User: The target is a DUF6881 domain-containing protein from Pseudomonadota: MSSYIYSKWHNSPENYPVEFYSELNNDRFETRKVEIFKDGSLGFASQKASSKTTKLGIAAVPPLNEIANQAEFDIKTITPQQFEAKWKEATEK
The starting antibody Fv is: VH: EVQLVQSGAEVKKPGSSVKVSCKASGGSLSKHALSWVRQAPGQGLEWMGVIRGNLRDTDYAQKFQGRVTITADESTSTAYMELSSLRSEDTAVYYCARLEGWGYPDYFAYWGQGTLVTVSS VL: NFMLTQPHSVSESPGKTVTISCTRSSGNIAGYLVQWYQQRPGSAPTTVIYRNNKRPSGVPDRFSGSIDSSSNSASLTISGLKTEDEADYYCQSVDLSTNYVVFGGGTKLTVL

Computed backbone of the complex, before any changes:
């Protein structure tokens, strides 16, 4: 069963995303991801396809409270519908 | 809390292969990315490649593509780096190191103690 | 891809402050993240600064990191130098186009 998270990276460097939408498997590895950059552009990744610069994370996502303890990140769970809306935005066109 | 323990020093002849192990203790290797970094005598650090535990995906620096193989055994929490067609220039200390960083894993939080590999005829 | 260039050596007396530079050859350094490692003789590297200016637990606050866009460089600053700070120091970034790790050439710090 997949889980879905949203995170925001406050003051990320210019070439890094400001927001992430992630679909996670039971082992907490990303199976799909959308990245949002400062200029509003979107990157996406899955095992089958990706935009040019976006890749699935290389490590399991830690427990949310460990991420939330980092002052530069906000993080929360989201619904599958919230993820799918962003995924469609990133992958269509 | 997490320690990376590497296999002992090795002496090899040119043209042979070496396989260095790196065992994680105090934590799981299978959910993390692990890199190998080498350092020739008197030289700087040189990144060789990475393995991603769950997906078993590898990326290798172009210099080592075709000669290096990085693998992992999740049941023993042990990663391996094998370097083939050894030359004297491959004499170095070989380190394993674990990447950390939410969002973009980008720094090495834990390092093994290093394994000296000497290639001499 | 890019290179990170460091001075080969720096030296300073105990109690003083030293700064070690790390210059990026292409792309604006302020758009990326820089790490710093300390390597004492005969030992493995350890992280002293990550993500430009953050210290891992256990690293003294006399170690600090900064970025200067005008010189396209990162700096590691060590104040209140101690003889135990005598080590090699490496900067590091990730090449986002390849996900390859790039190290600087290293700087030998001598504490006289």
């Amino acid at each position: 069963m997949s889980s879905y998270i949203y995170s925001k990276w406050h003051n990320s460097p210019e070439n890094y995303p400001v927001e992430f939408y992630s679909e996670l498997n039971n082992d907490r590895f990303e199976t799909r991801k959308v990245e949002i950059f400062k200029d509003g552009s979107l990157g996406f990744a899955s095992q089958k396809a990706s935009s040019k610069t976006t890749k699935l994370g290389i490590a399991a996502v830690p427990p949310l409270n460990e991420i939330a303890n980092q002052a530069e990140f906000d993080i929360k769970t989201i619904t599958p519908q919230q993820f799918e809306a962003k995924w469609k935005e990133a992958t269509e066109k | 809390e997490v320690q990376l323990v590497q296999s002992g020093a090795e002496v090899k002849k040119p043209g042979s292969s070496v396989k260095v192990s790196c065992k994680a203790s105090g934590g799981s290797l299978s959910k993390h990315a692990l890199s190998w970094v080498r350092q020739a005598p008197g030289q700087g650090l040189e990144w060789m490649g990475v393995i991603r535990g769950n997906l078993r995906d590898t990326d290798y620096a172009q210099k080592f593509q075709g000669r290096v193989t990085i693998t992992a055994d999740e049941s023993t929490s042990t990663a391996y780096m094998e370097l083939s067609s050894l030359r004297s220039e491959d004499t170095a200390v070989y380190y394993c190191a674990r990447l950390e960083g939410w969002g973009y894993p980008d720094y090495f939080a834990y390092w093994g103690q290093g394994t000296l590999v000497t290639v001499s005829s | 891809n890019f290179m990170l260039t460091q001075p080969h050596s720096v030296s300073e007396s105990p109690g003083k402050t030293v700064t070690i530079s790390c210059t990026r050859s292409s792309g604006n350094i302020a758009g990326y993240l820089v790490q710093w490692y300390q390597q004492r003789p005969g030992s493995a590297p350890t992280t002293v600064i990550y993500r430009n200016n953050k210290r891992p637990s256990g690293v003294p606050d006399r170690f600090s990191g900064s970025i200067d866009s005008s010189s396209n460089s990162a700096s590691l600053t060590i104040s209140g130098l101690k003889t135990e700070d005598e080590a090699d120091y490496y900067c590091q970034s990730v090449d986002l186009s390849t996900n390859y790790v790039v190290f600087g050439g290293g700087t030998k710090l001598t504490v006289l």
Where do they meet?

Model: The heavy loops cover the target's I58 to P62 stretch and reach F20 and E35, while the light loops meet P13 to Y16, K55 and E72. Numbering is sequential along each chain, and residues not marked heavy or light are the target's. All structures and binding outcomes here are computational estimates, not measurements. Each step is compared with the template, the best design so far.

User: What does heavy L55T + Y104W do?

Model: It ranks level, so the template stays. Heavy position 55 makes no lasting contact either way. Heavy W104 keeps Y16 but gives up P17, F20 and a hydrogen bond to E35. The contacts don't explain why this is tolerated.

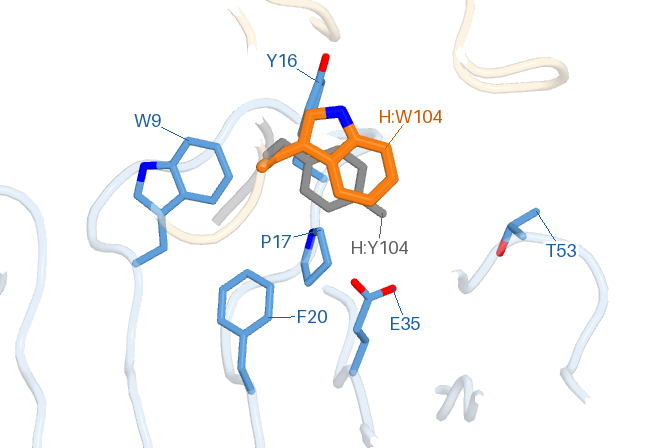
Heavy Y104W, old side chain gray and new orange, with target Y16, P17, F20 and E35 in blue. In every panel, a dashed line is a polar contact in that particular model; some don't hold up in repeat predictions, and the text doesn't count them.

User: And light G31M + R51K?

Model: The pair underperforms in silico. Light M31 rests against E14 and N15 without glycine's backbone hydrogen bonds to N15, and light K51 lacks arginine's salt bridge to E72. Either loss could be responsible.

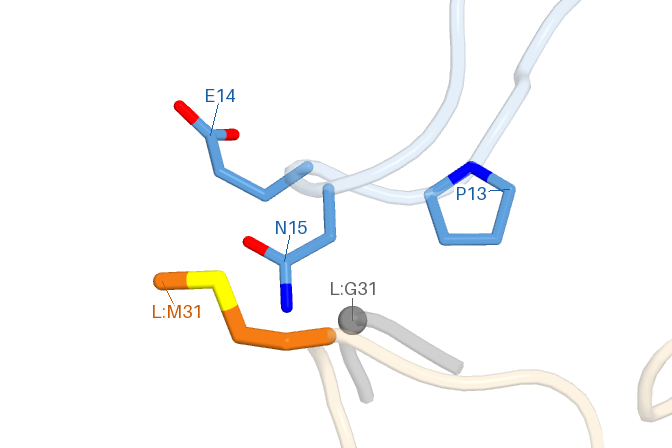
Light G31M beside P13, E14 and N15.

User: How about heavy K31V + W102I?

Model: It ranks lower. Heavy V31 keeps F29 but loses hydrogen bonds to the D27 and A60 backbones. Heavy I102 retains I67 and F73 and adds Q70, but leaves S7, V61, P62 and I75, possibly underfilling this mostly hydrophobic patch.

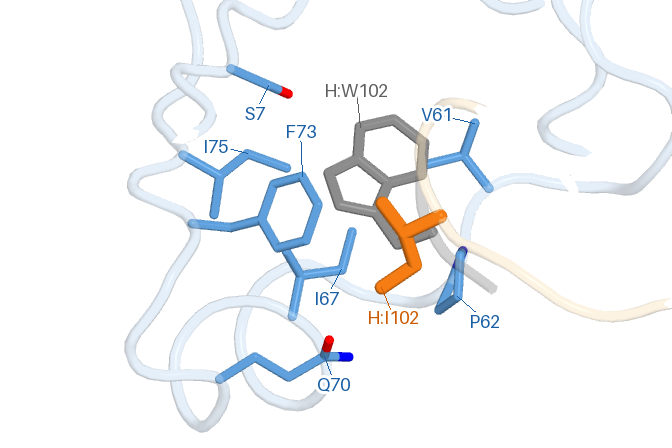
Heavy W102I among V61, P62, I67 and F73.

User: What happens with light N99Y?

Model: It comes out far ahead in the prediction and becomes the template. Both residues lie against K55, but a ring probably covers more of lysine's long hydrocarbon stem. Heavy W102 also gains a hydrogen bond to S7.

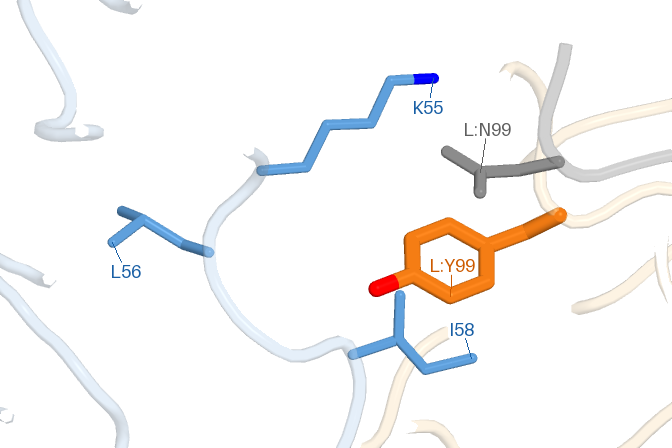
Light N99Y near K55, L56 and I58.

User: And light G31L?

Model: It is a far poorer predicted binder. Like methionine, leucine touches E14 and N15 but forfeits the backbone hydrogen bonds to N15. Glycine likely permits a closeness or backbone shape that these larger residues cannot.

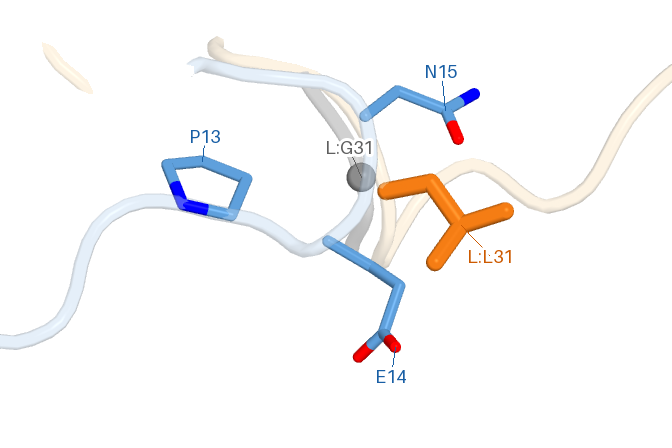
Light G31L beside P13, E14 and N15.

User: What about heavy H32Y?

Model: It ranks far lower. Either ring only grazes A59, so direct contacts offer no explanation. The effect may be indirect, since heavy W102 loses I75 and light Y32 loses its hydrogen bond to N15.

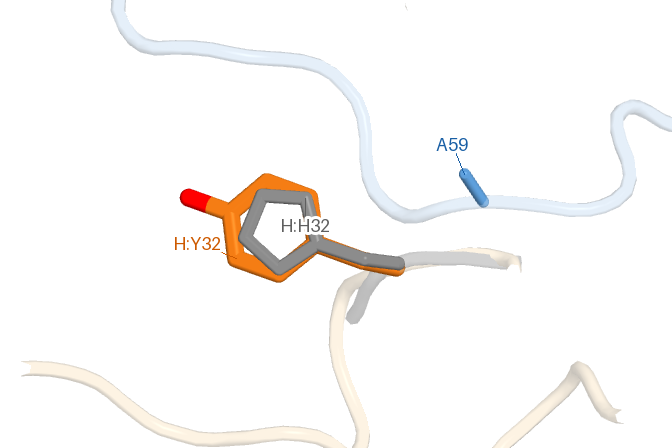
Heavy H32Y next to A59.

User: How does heavy G53R + G103D fare?

Model: It outperforms the template in silico and replaces it. Heavy R53 keeps a backbone hydrogen bond with I58, adding contact with L56 and a bond to the G57 backbone. Heavy D103 meets F20 and forms a salt bridge with K33, despite the acidic E30 and E35 nearby. Heavy W102 gains backbone bonds to I58 and A59 while losing its S7 bond. This step doesn't separate the two mutations.

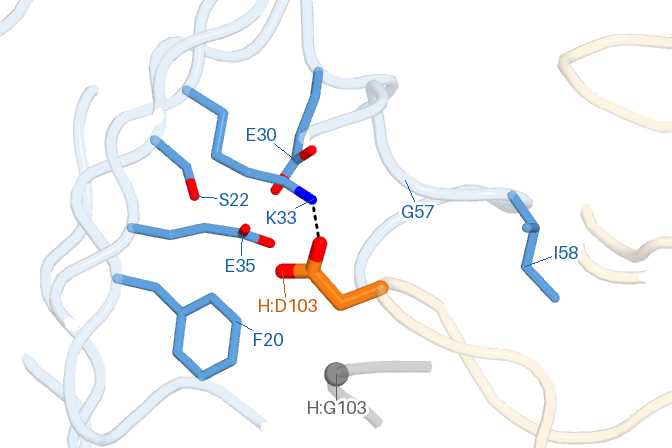
Heavy G103D among F20, E30, K33 and E35.

User: And heavy Y104R + light L33W?

Model: They roughly tie with the template, which stays. Heavy R104 keeps Y16 and P17 and forms a salt bridge with E35, but loses F20 and sits near the positive K33. Light W33 adds S12 to leucine's contacts. Gains and costs may cancel.

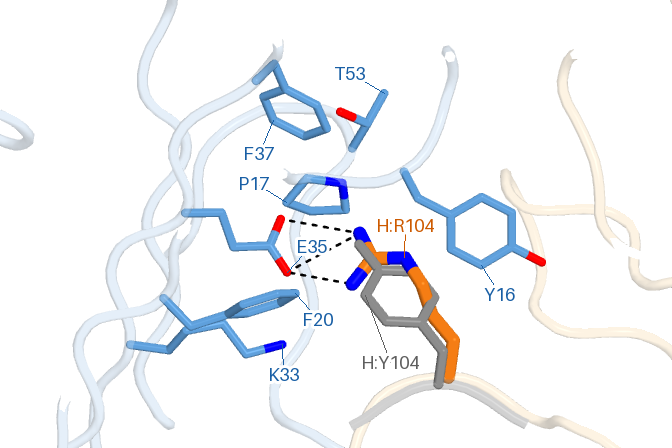
Heavy Y104R near Y16, P17, K33 and E35.

User: What does light L33D + L96I give?

Model: The result is far inferior by the score. Light I96 keeps N15 and Y16, whereas light D33 holds P13 but loses W9 and Y16. A short, charged side chain plausibly suits that aromatic patch poorly, though heavy R53 also loses its G57 bond.

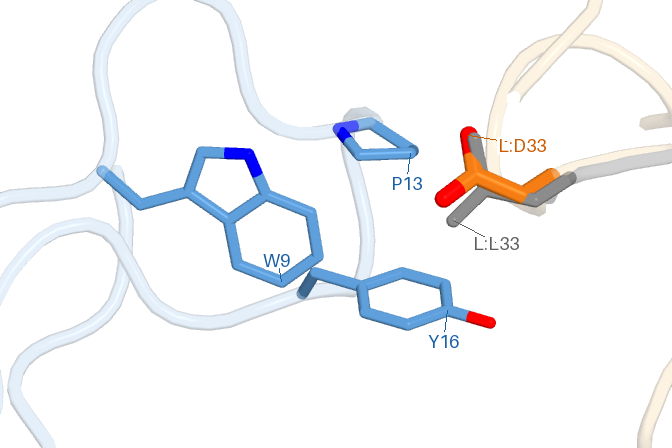
Light L33D facing W9, P13 and Y16.

User: And heavy K31S?

Model: The rank is about unchanged, and the template stands. Serine loses the hydrogen bond to D27 but keeps the backbone bond with A60, suggesting that lysine's side chain contributes little.

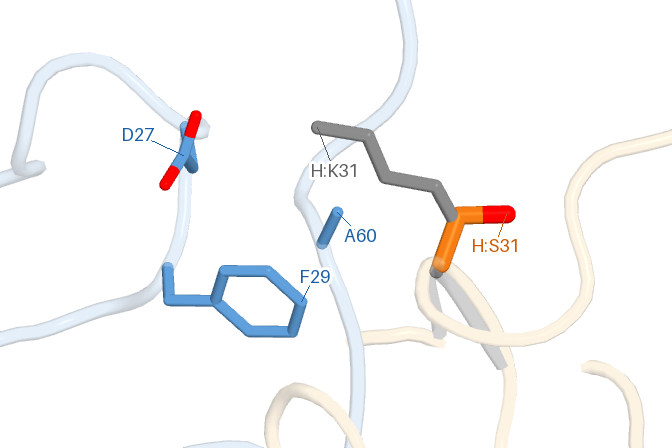
Heavy K31S near D27, F29 and A60.

User: How about heavy S30T + R53I?

Model: It comes out far behind in the prediction. Heavy position 30 only brushes F29 either way. Heavy I53 loses arginine's hold on L56 to I58, and heavy W102 loses its backbone bonds. Isoleucine's side chain cannot donate hydrogen bonds, which may be part of the cause.

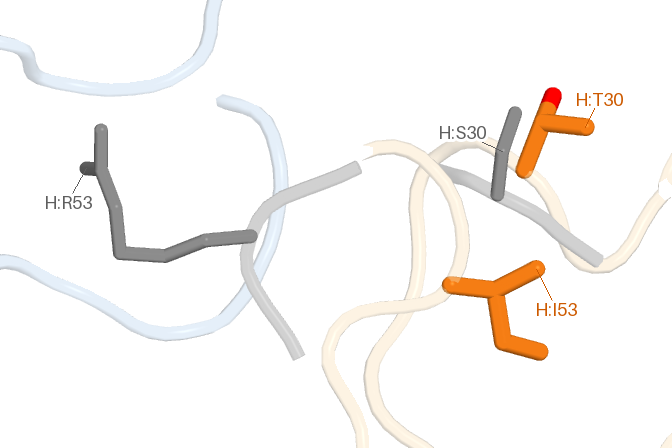
Heavy S30T + R53I, with the old binder overlaid on the new pose.

User: What happens with heavy A33R + N54I?

Model: It underperforms by a wide margin in silico. Both new side chains press against I58, and heavy I54 keeps F29. However, heavy K31 loses its bonds to D27 and A60, and heavy R53 leaves L56. Crowding near I58 may displace these neighbours.

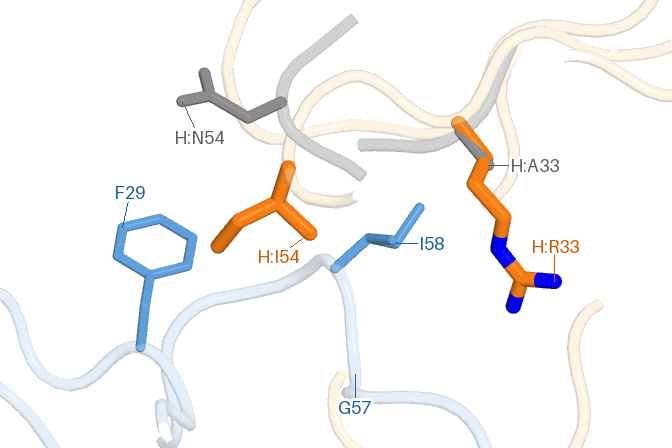
Heavy A33R + N54I near F29, G57 and I58, with the old binder overlaid on the new pose.

User: And heavy D103L?

Model: That is a poorer predicted binder. Leucine keeps F20 but cannot form the salt bridge to K33, so that pairing appears to outweigh any repulsion from E30 and E35.

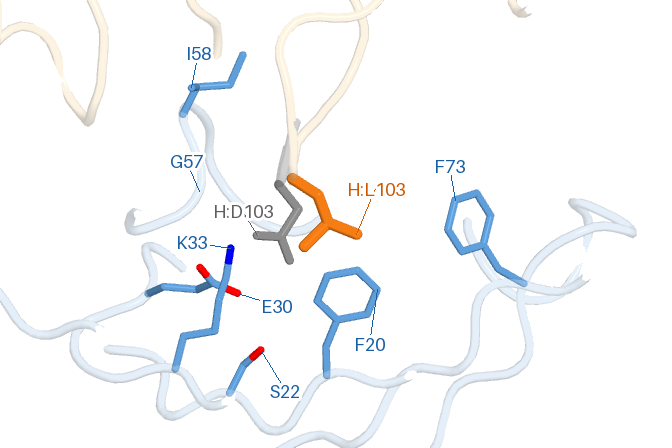
Heavy D103L among F20, E30 and K33.

User: What about heavy H32W + light K54Y?

Model: It ranks far lower. Heavy W32 only skims I58 and A59, light Y54 trades the E72 salt bridge for simple contact, and heavy W102 loses its backbone bonds. Both the lost charge and, as with heavy H32Y, a larger ring are plausible causes.

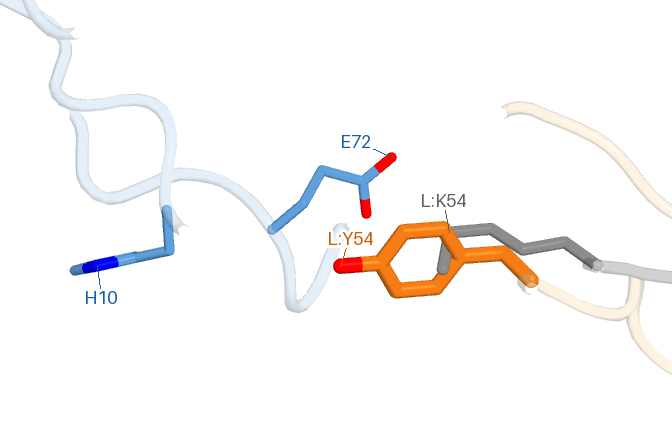
Light K54Y beside H10 and E72.

User: How does heavy Y104L do?

Model: It is inferior by the score. Leucine touches W9 and Y16 but loses P17, F20 and E35. Since tryptophan and arginine are tolerated in their paired steps, a long side chain with a flat end may matter more than the E35 hydrogen bond.

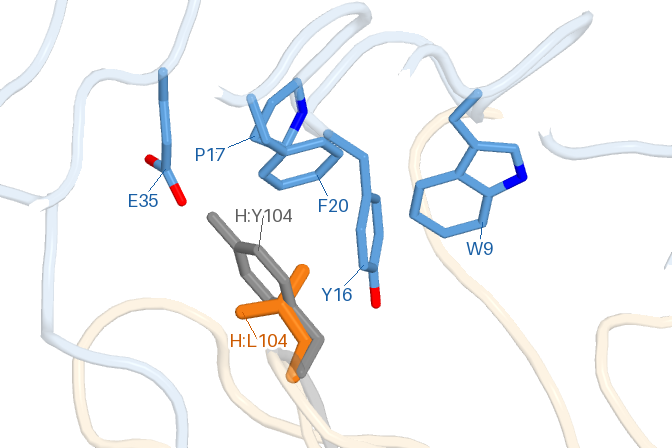
Heavy Y104L among W9, Y16, P17, F20 and E35.

User: And heavy R52Y + L99E?

Model: The pair comes out ahead in the prediction and is carried forward. Heavy Y52 lies against I58 as arginine does, and heavy E99 reaches I58 where leucine has no lasting contact. Heavy R53 gains a hydrogen bond to the L56 backbone. A closer fit around this loop seems likely, but neither mutation is tested alone.

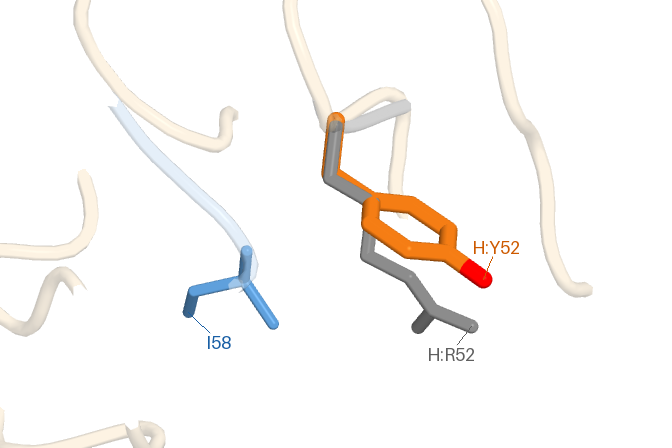
Heavy R52Y next to I58.

User: What does light R51F do?

Model: It ranks lower. Arginine forms a salt bridge with E72, bonds to Q70 and touches F73, while phenylalanine merely grazes W9 and E72. Light K54 loses its E72 salt bridge too, suggesting that this edge relies on charge pairing.

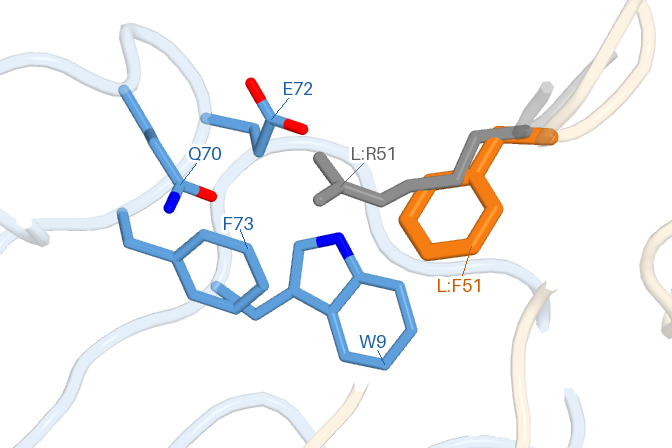
Light R51F near W9, Q70, E72 and F73.

User: Which design is best overall?

Model: The one with heavy R52Y + G53R + L99E + G103D and light N99Y. It is a far better predicted binder than the start, with a confidently modelled interface: VH: EVQLVQSGAEVKKPGSSVKVSCKASGGSLSKHALSWVRQAPGQGLEWMGVIYRNLRDTDYAQKFQGRVTITADESTSTAYMELSSLRSEDTAVYYCAREEGWDYPDYFAYWGQGTLVTVSS VL: NFMLTQPHSVSESPGKTVTISCTRSSGNIAGYLVQWYQQRPGSAPTTVIYRNNKRPSGVPDRFSGSIDSSSNSASLTISGLKTEDEADYYCQSVDLSTYYVVFGGGTKLTVL

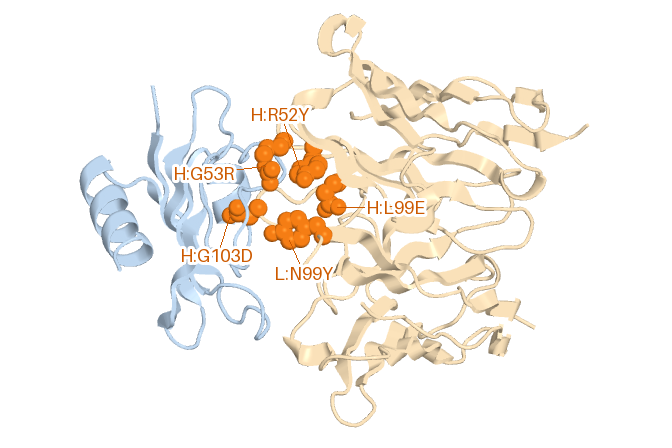
The final complex, target pale blue and binder pale orange, with side chains that differ from the start as orange spheres.

User: So what does this target want from a binder?

Model: The predictions favor surrounding its K55 to A60 loop, with light Y99's ring on K55, heavy R53 donating hydrogen bonds to the backbone, and the heavy Y52 and E99 pair against I58. Alongside, they favor bulky heavy W102 on V61, P62 and I67, acidic heavy D103 facing K33, and a large side chain such as tyrosine at heavy 104. Elsewhere, they favor tiny light G31 against N15, a hydrophobic residue at light 33 for W9 and Y16, and positive light R51 and light K54 for E72.

They disfavor bulk at light 31, larger rings at heavy 32, leucine at heavy 103 or 104, and removing the charge at light 51. On the less certain evidence of paired mutations, they also disfavor isoleucine at heavy 53 or 102, aspartate at light 33, and crowding I58 from heavy 33 and 54.